# Designing a minibinder for a bacterial Rieske 2Fe-2S domain-containing protein

Target sequence: MPEEYIEVCPTEEIPDGERAVFGILNRWVAIFNVGGQYYAIEDMCTHDGNILTEDRDGNPIPLQDETVIQCPRHGACFDITTGKFLSGPAGTVDVPFFGVRVQDNMIEVTLKPLNK

Starting binder, 65 residues: MIKLKIKHPRDIAPIKEVYGEDAFVGLIKRKDNIAILIKKDNKLIRIKVVDGEVVEVKEKELKKQ

Backbone model:
Amino acid sequence: MPEEYIEVCPTEEIPDGERAVFGILNRWVAIFNVGGQYYAIEDMCTHDGNILTEDRDGNPIPLQDETVIQCPRHGACFDITTGKFLSGPAGTVDVPFFGVRVQDNMIEVTLKPLNK
Amino acid sequence: MIKLKIKHPRDIAPIKEVYGEDAFVGLIKRKDNIAILIKKDNKLIRIKVVDGEVVEVKEKELKKQ
């Protein structure tokens, strides 16, 4: 059967340059709106397993160059538009990257990572 | 009626106790509030939280064909 998409929120909840984080089957999934395109990654730094997109106080971490998130603990950098590990500590790998689509102004995500 | 205190927005156990283990949960962090999204029984339930307190609850019926 085709991939199953899950409705998460209306597009209005994530304006350009904003993000939202969703708990899906024991995973935290961060969804970013970048220039009208939506991208979804697991909100987990693959170096230390902690939340990737927020600092220790729970404040969202701004993207660098619109597409790069830097883990606040050890500086691992990831491209949120692909899930690719860009730089950082040894042993860090790509973050899981999920499919996203818009149907009738609803943002929907897959449950299976695209970059496995 | 339901007093739901959100001390740790990413700790979804309180949400699951009220809405069920299978309820879908999302977080939308704003400058001065957090919206929590719950999907239960074909409804999208939006809970607005300010300073750990629920200040608004809205429901929307999900209609997809």

The site on this Rieske protein centers on an exposed strand, where target V21 and G23 form backbone hydrogen bonds with the binder's first strand. On one side, the binder's sheet covers target C9, P10 and F22, and binder R46 pairs with target E13. On the other, R10 of the binder's helix lies against target W28 and I51 and forms salt bridges with target D43 and E54.

All structures and outcomes here are a model's predictions, plausible but untested by experiment. Each design modifies the best design so far, and its substitutions carry forward only if it improves. Residues belong to the binder unless marked as the target's.

## F24A, L37A and L44Q

With F24A, L37A and L44Q in the sheet, computed binding goes down. Originally, L37 covers target C9 and F22, L44 meets target P10, and F24 makes only glancing contact. The variant cannot be placed reliably, but lost hydrophobic surface is a plausible cause.

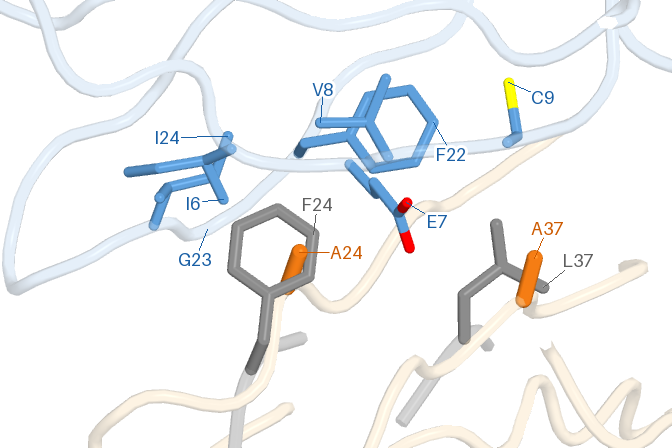
F24A and L37A near target C9, F22 and I24, with old side chains gray, new ones orange and target residues blue. In every panel, a dashed line is a polar contact in that particular model; the description keeps to bonds found in a majority of the models.

## R10H, G26F and L37F

The calculation strongly disfavors R10H, G26F and L37F, and yields no dependable arrangement. Histidine, shorter and mostly neutral, probably cannot replace arginine's salt bridges to target D43 and E54. The phenylalanines may also crowd the sheet near target F22.

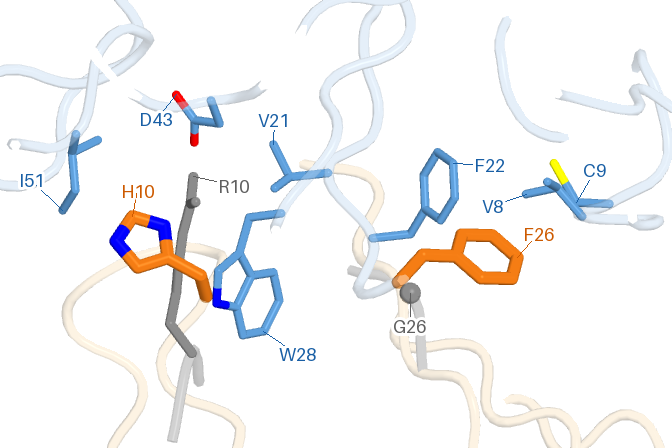
R10H and G26F with target V21, F22, W28 and D43.

## F24H and L44Y

F24H and L44Y leave computed binding about level. On the first strand, H24 touches target I6 and hydrogen-bonds to the backbone of target E7. On the third, Y44 keeps leucine's contact with target P10 and adds target C9 and E13. These extra contacts bring no clear advantage.

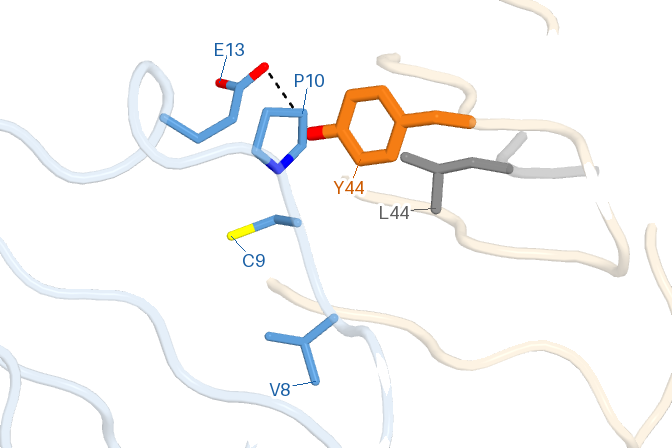
L44Y beside target C9, P10 and E13.

## R46K, L62R and K64R

Expected affinity holds steady with R46K, L62R and K64R. K46 preserves the positive charge and the salt bridge to target E13. In the tail, R62 trades a faint contact with target M106 for a salt bridge to target E7, while position 64 stays unengaged. Exposed charge pairs often add little because water competes for them.

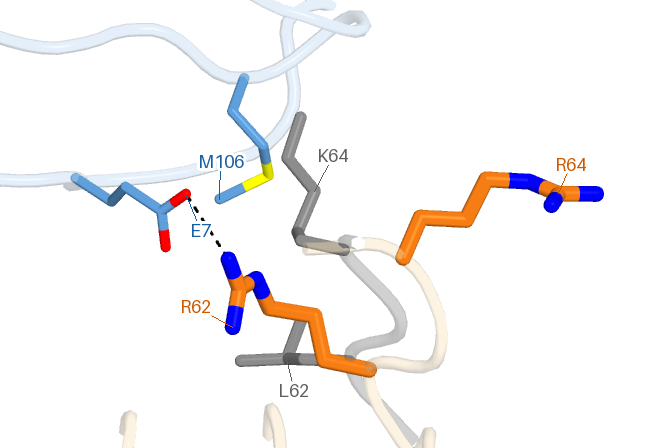
K64R and L62R with target E7 and M106, the old binder overlaid on the new pose.

## G26V, K39H and K64N

The calculation is indifferent to G26V, K39H and K64N. V26 adds a side chain against target V8, but neighboring V25 loses its backbone bond to target G23, perhaps offsetting the gain. Positions 39 and 64 make little or no contact either way.

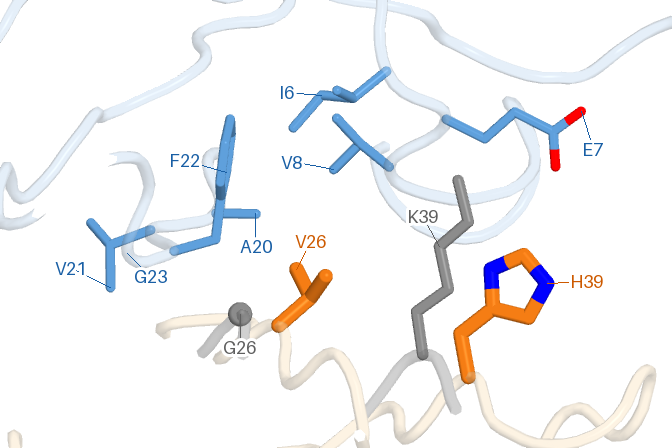
G26V and K39H near target E7, V8 and G23.

## P9S, E21D and F24H

P9S, E21D and F24H are predicted to boost binding, giving a new best design so far. Unlike proline, serine has a backbone NH and a hydroxyl. Near the start of the helix, S9 hydrogen-bonds to target E54 through both backbone and side chain, and touches target V21. H24 again bonds to target E7, while D21 only grazes target L25.

The binder also shifts, bringing K7 and H8 against target D57 and R56, respectively, and separating R10 from target E54. Serine is a likely contributor, though it is not tested alone.

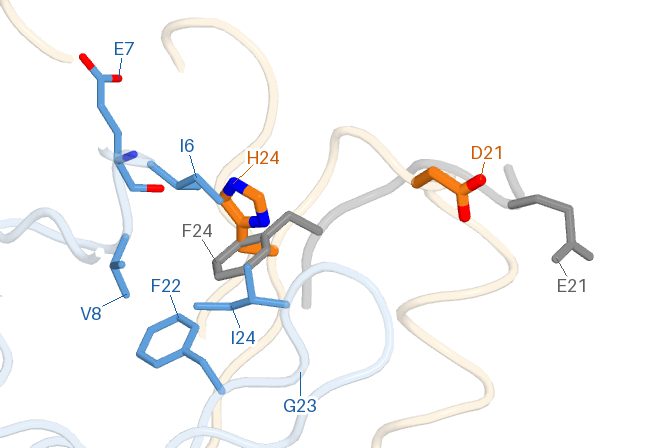
F24H and E21D with target I6, E7 and I24.

## V25S and L62N

V25S and L62N are expected to reduce affinity. S25 retains the backbone bond to target G23, and N62 gains a hydrogen bond to target E7. However, R30 and R46 lose salt bridges to target E13 and E12. Serine suits strands less well than valine and may loosen the sheet.

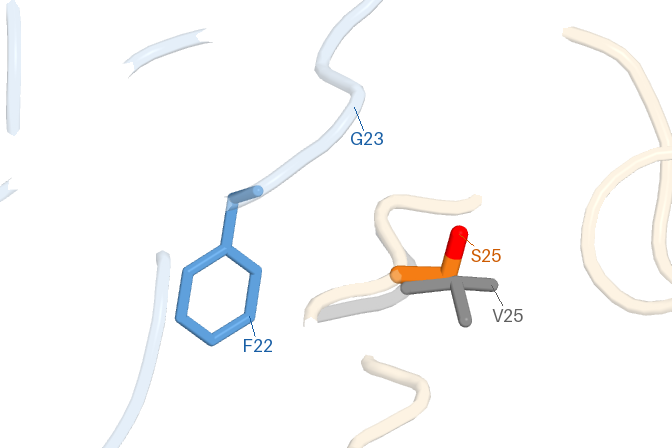
V25S beside target F22 and G23.

## A13I and L27V

Computed binding goes up with A13I and L27V, and both are kept. In the helix, I13 meets target W28 as alanine does, but offers the indole ring more hydrophobic surface. V27 preserves the backbone bond to target V21, and its branched shape suits a strand. Either could help, as could a new bond from K16 to the backbone of target G23.

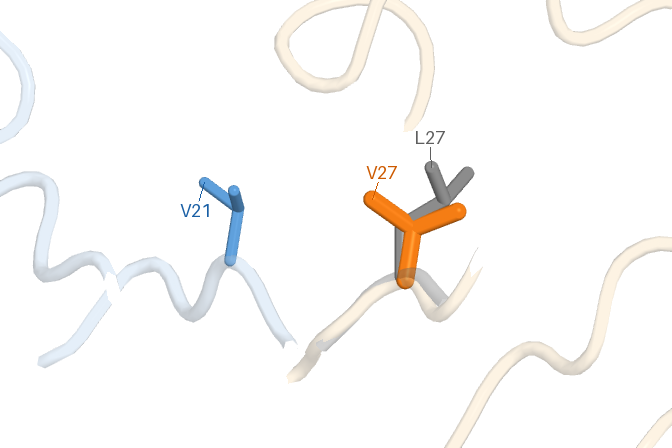
L27V beside target V21.

## H8N, R10K and K16L

Together, H8N, R10K and K16L are predicted to diminish binding sharply. K10 still rests on target W28 and I51 but lacks arginine's salt bridge and hydrogen bond to target D43. N8 leaves the target's R56–G58 loop for target I51, and nonpolar L16 gives up lysine's bond to target G23.

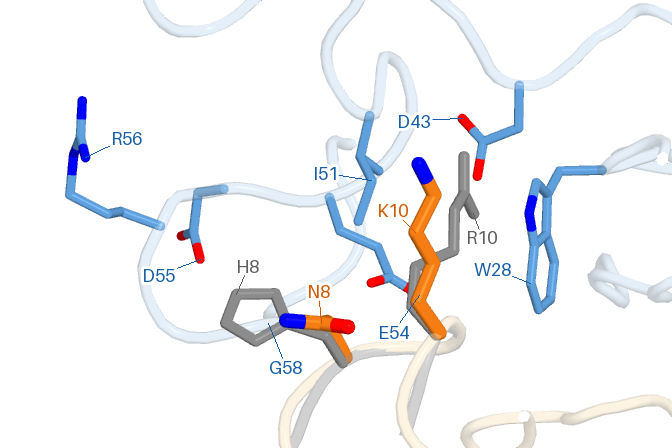
H8N and R10K among target W28, D43, I51 and R56.

## K7R and S9M

The pair K7R and S9M is disfavored by the calculation. R7 touches target D57 just as lysine does. M9 reaches target W28 but forfeits serine's hydrogen bonds to target E54, and R10 loses its bond to the backbone of target D43. Extra bulk seems a poor exchange here.

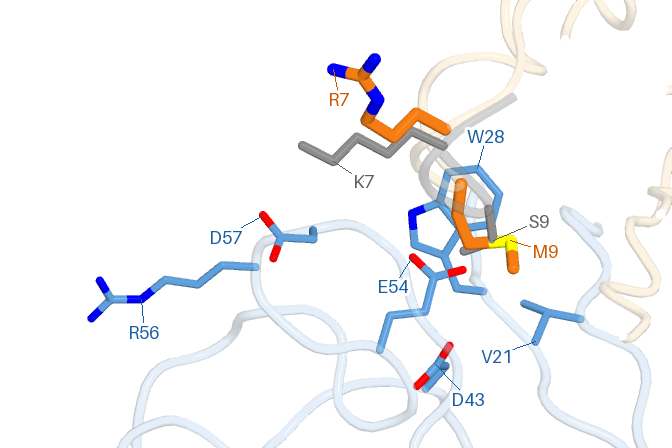
S9M and K7R near target V21, W28, E54 and D57.

## H8N, K60A and L62V

Computed binding scarcely moves with H8N, K60A and L62V. N8 again swaps the target loop for target I51, A60 drops a salt bridge to target E12, and V62 stays against target M106. This tolerance suggests that H8N is not the main cause of the earlier sharp decline.

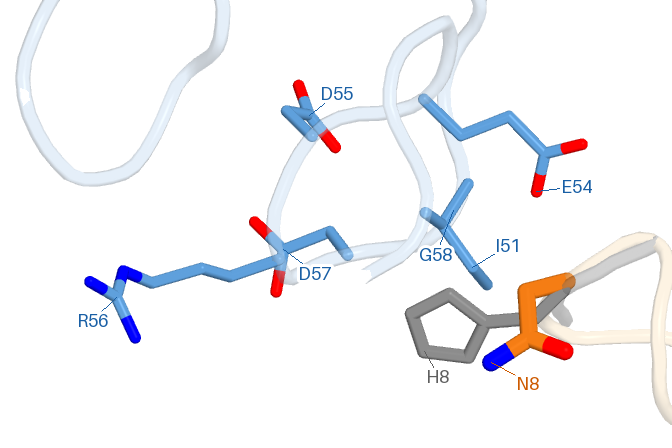
H8N with target I51, R56, D57 and G58.

## H8T, I28Y and K29Q

H8T, I28Y and K29Q are expected to reduce affinity greatly. Beforehand, I28 fits against target E13 and A20, while H8 and K29 hold the loop around target G58. Tyrosine may be too large for this strand position, but the modelled complex is too uncertain to tell.

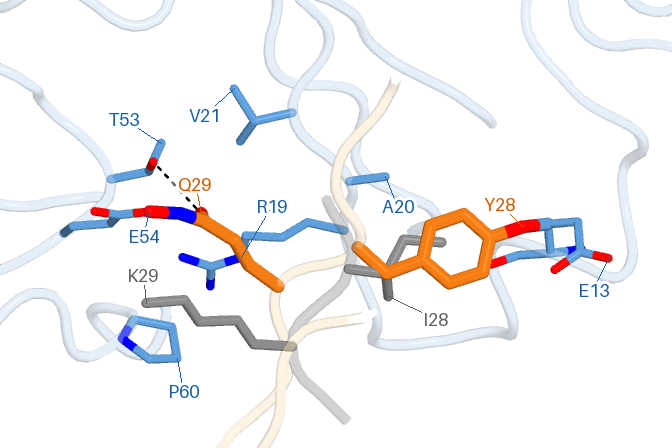
I28Y and K29Q near target E13, A20 and P60.

## K16A and R30H

With K16A and R30H, computed binding goes down steeply, and no reliable placement emerges. Alanine cannot make lysine's bond to target G23. Histidine is unlikely to sustain the salt bridges from loop residue R30 to target E13 and E18.

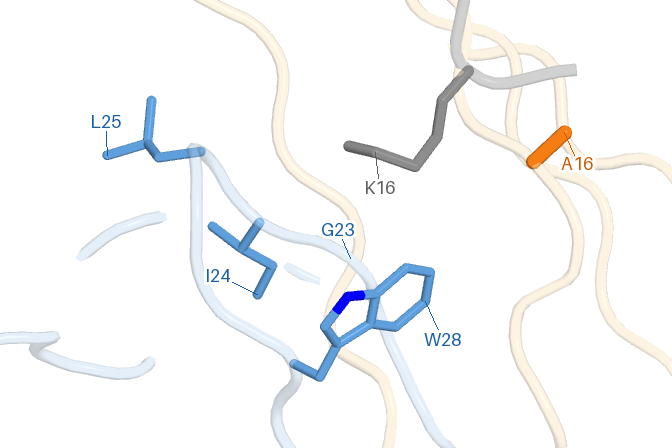
K16A near target G23 and W28, the variant overlaid on the earlier design's pose.

## I12M, K29Y and L62Y

The design with I12M, K29Y and L62Y is heavily disfavored by the calculation. M12 largely loses isoleucine's contact with target W28. Y29 bonds to target E54 instead of the backbone of target G58, and H8 loses its bond to target R56. Y62 remains on target M106, so the trouble may lie at the tryptophan or the target loop.

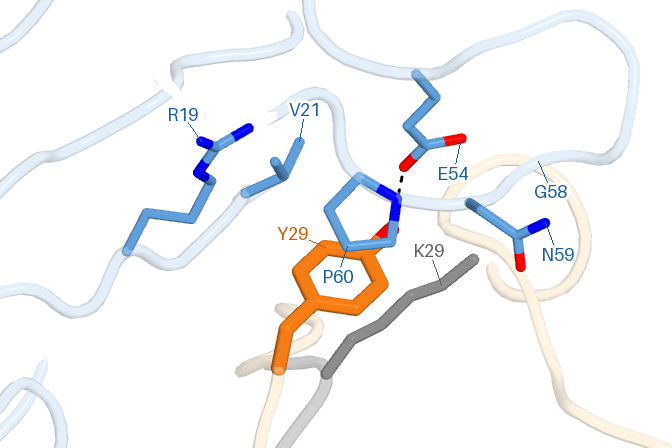
K29Y among target E54, G58 and P60.

## K16M, V18F and L44Y

K16M, V18F and L44Y are expected to enhance affinity, and all three carry forward. M16 gives up a hydrogen bond but lays its flexible, nonpolar chain against target G23 and W28. Y44 spans target C9 and P10 and hydrogen-bonds to target E13, while F18 makes no lasting target contact. Because L44Y also appears in a neutral design, any benefit from it may depend on context.

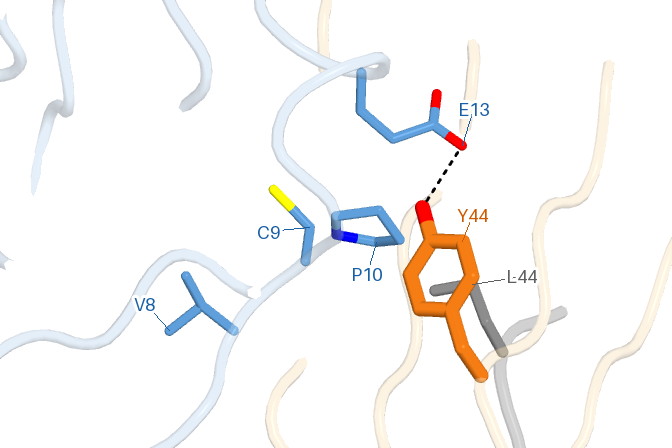
L44Y with target V8, C9, P10 and E13.

## K7R, H8K and Q65R

The loop substitutions K7R, H8K and Q65R are predicted to diminish binding. R7 adds a bond to the backbone of target D57, and R65 settles against target D104. K8 keeps histidine's contact with target G58 but loses target D57. These mixed changes do not clearly explain the decline.

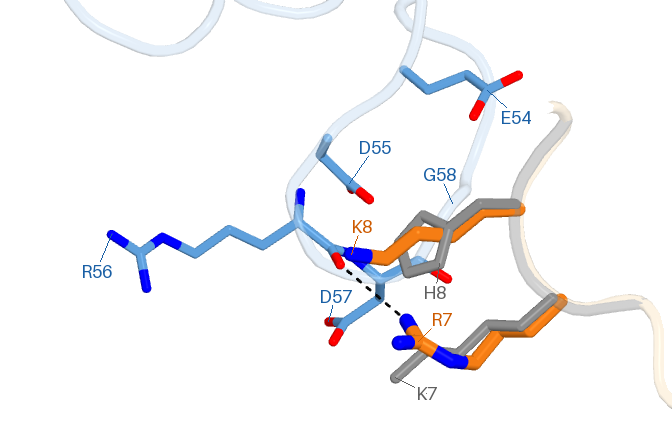
H8K and K7R beside target R56, D57 and G58.

## S9Y and Y44N

Computed binding falls with S9Y and Y44N. Y9 keeps the backbone bond to target E54 but not the side-chain bond, and adjacent R10 loses its hold on target D43. The smaller N44 no longer covers target C9, P10 and E13. Either region could be responsible.

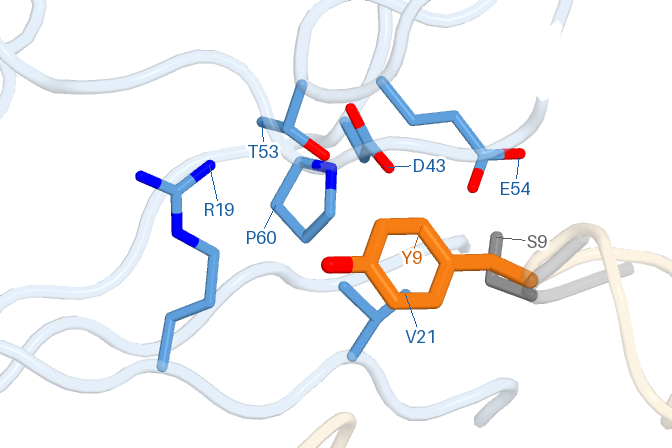
S9Y near target V21, D43, T53 and E54.

## H8N, R10K and H24F

H8N, R10K and H24F are strongly disfavored by the calculation. N8 moves to target I51, F24 keeps its packing but cannot bond to target E7, and K10 again misses target D43. Both designs with R10K fare far worse, which implicates the loss of arginine's guanidinium group without isolating it.

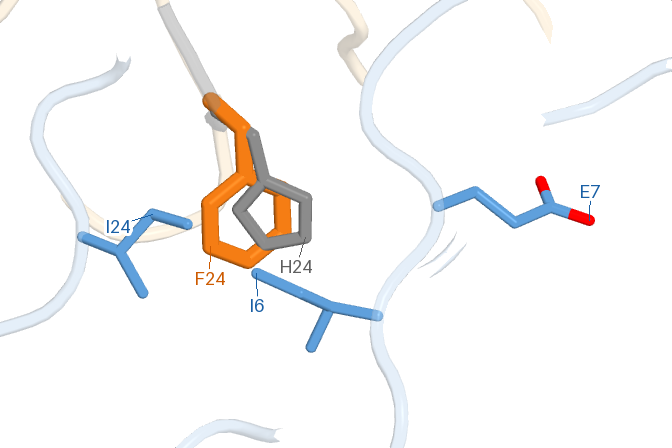
H24F beside target I6, E7 and I24.

## The final design and what the target wants

The best design overall carries P9S, A13I, K16M, V18F, E21D, F24H, L27V and L44Y. It is predicted to bind far better than the start, with a confidently modelled interface.

Final sequence: MIKLKIKHSRDIIPIMEFYGDDAHVGVIKRKDNIAILIKKDNKYIRIKVVDGEVVEVKEKELKKQ

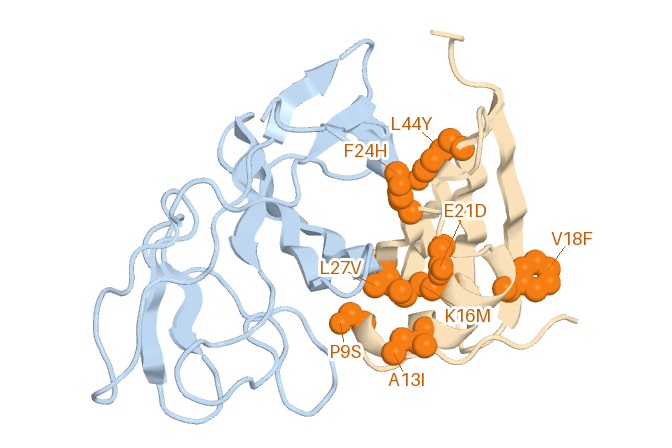
The final complex, with the target pale blue, the binder pale orange and side chains that differ from the start as orange spheres.

The predictions favor a binder strand that pairs with target G23 and V21 through valines at 25 and 27. Hydrophobic side chains flank it: I12, I13 and M16 surround target W28, while I28, L37 and Y44 cover the patch formed by target A20, F22, C9 and P10.

Around this core, they favor well-placed polar groups: a small hydrogen-bonding residue at 9 for target E54, arginine at 10 for target D43, lysine at 29 for the backbone of target G58, and positive charges at 30 and 46 for target E13.

They disfavor designs that replace R10 or R30, put bulky residues at 9, 28 or 29, or strip hydrophobic surface from the sheet, although these changes are all tested in combination. Extra contacts from the tail bring no evident predicted gain.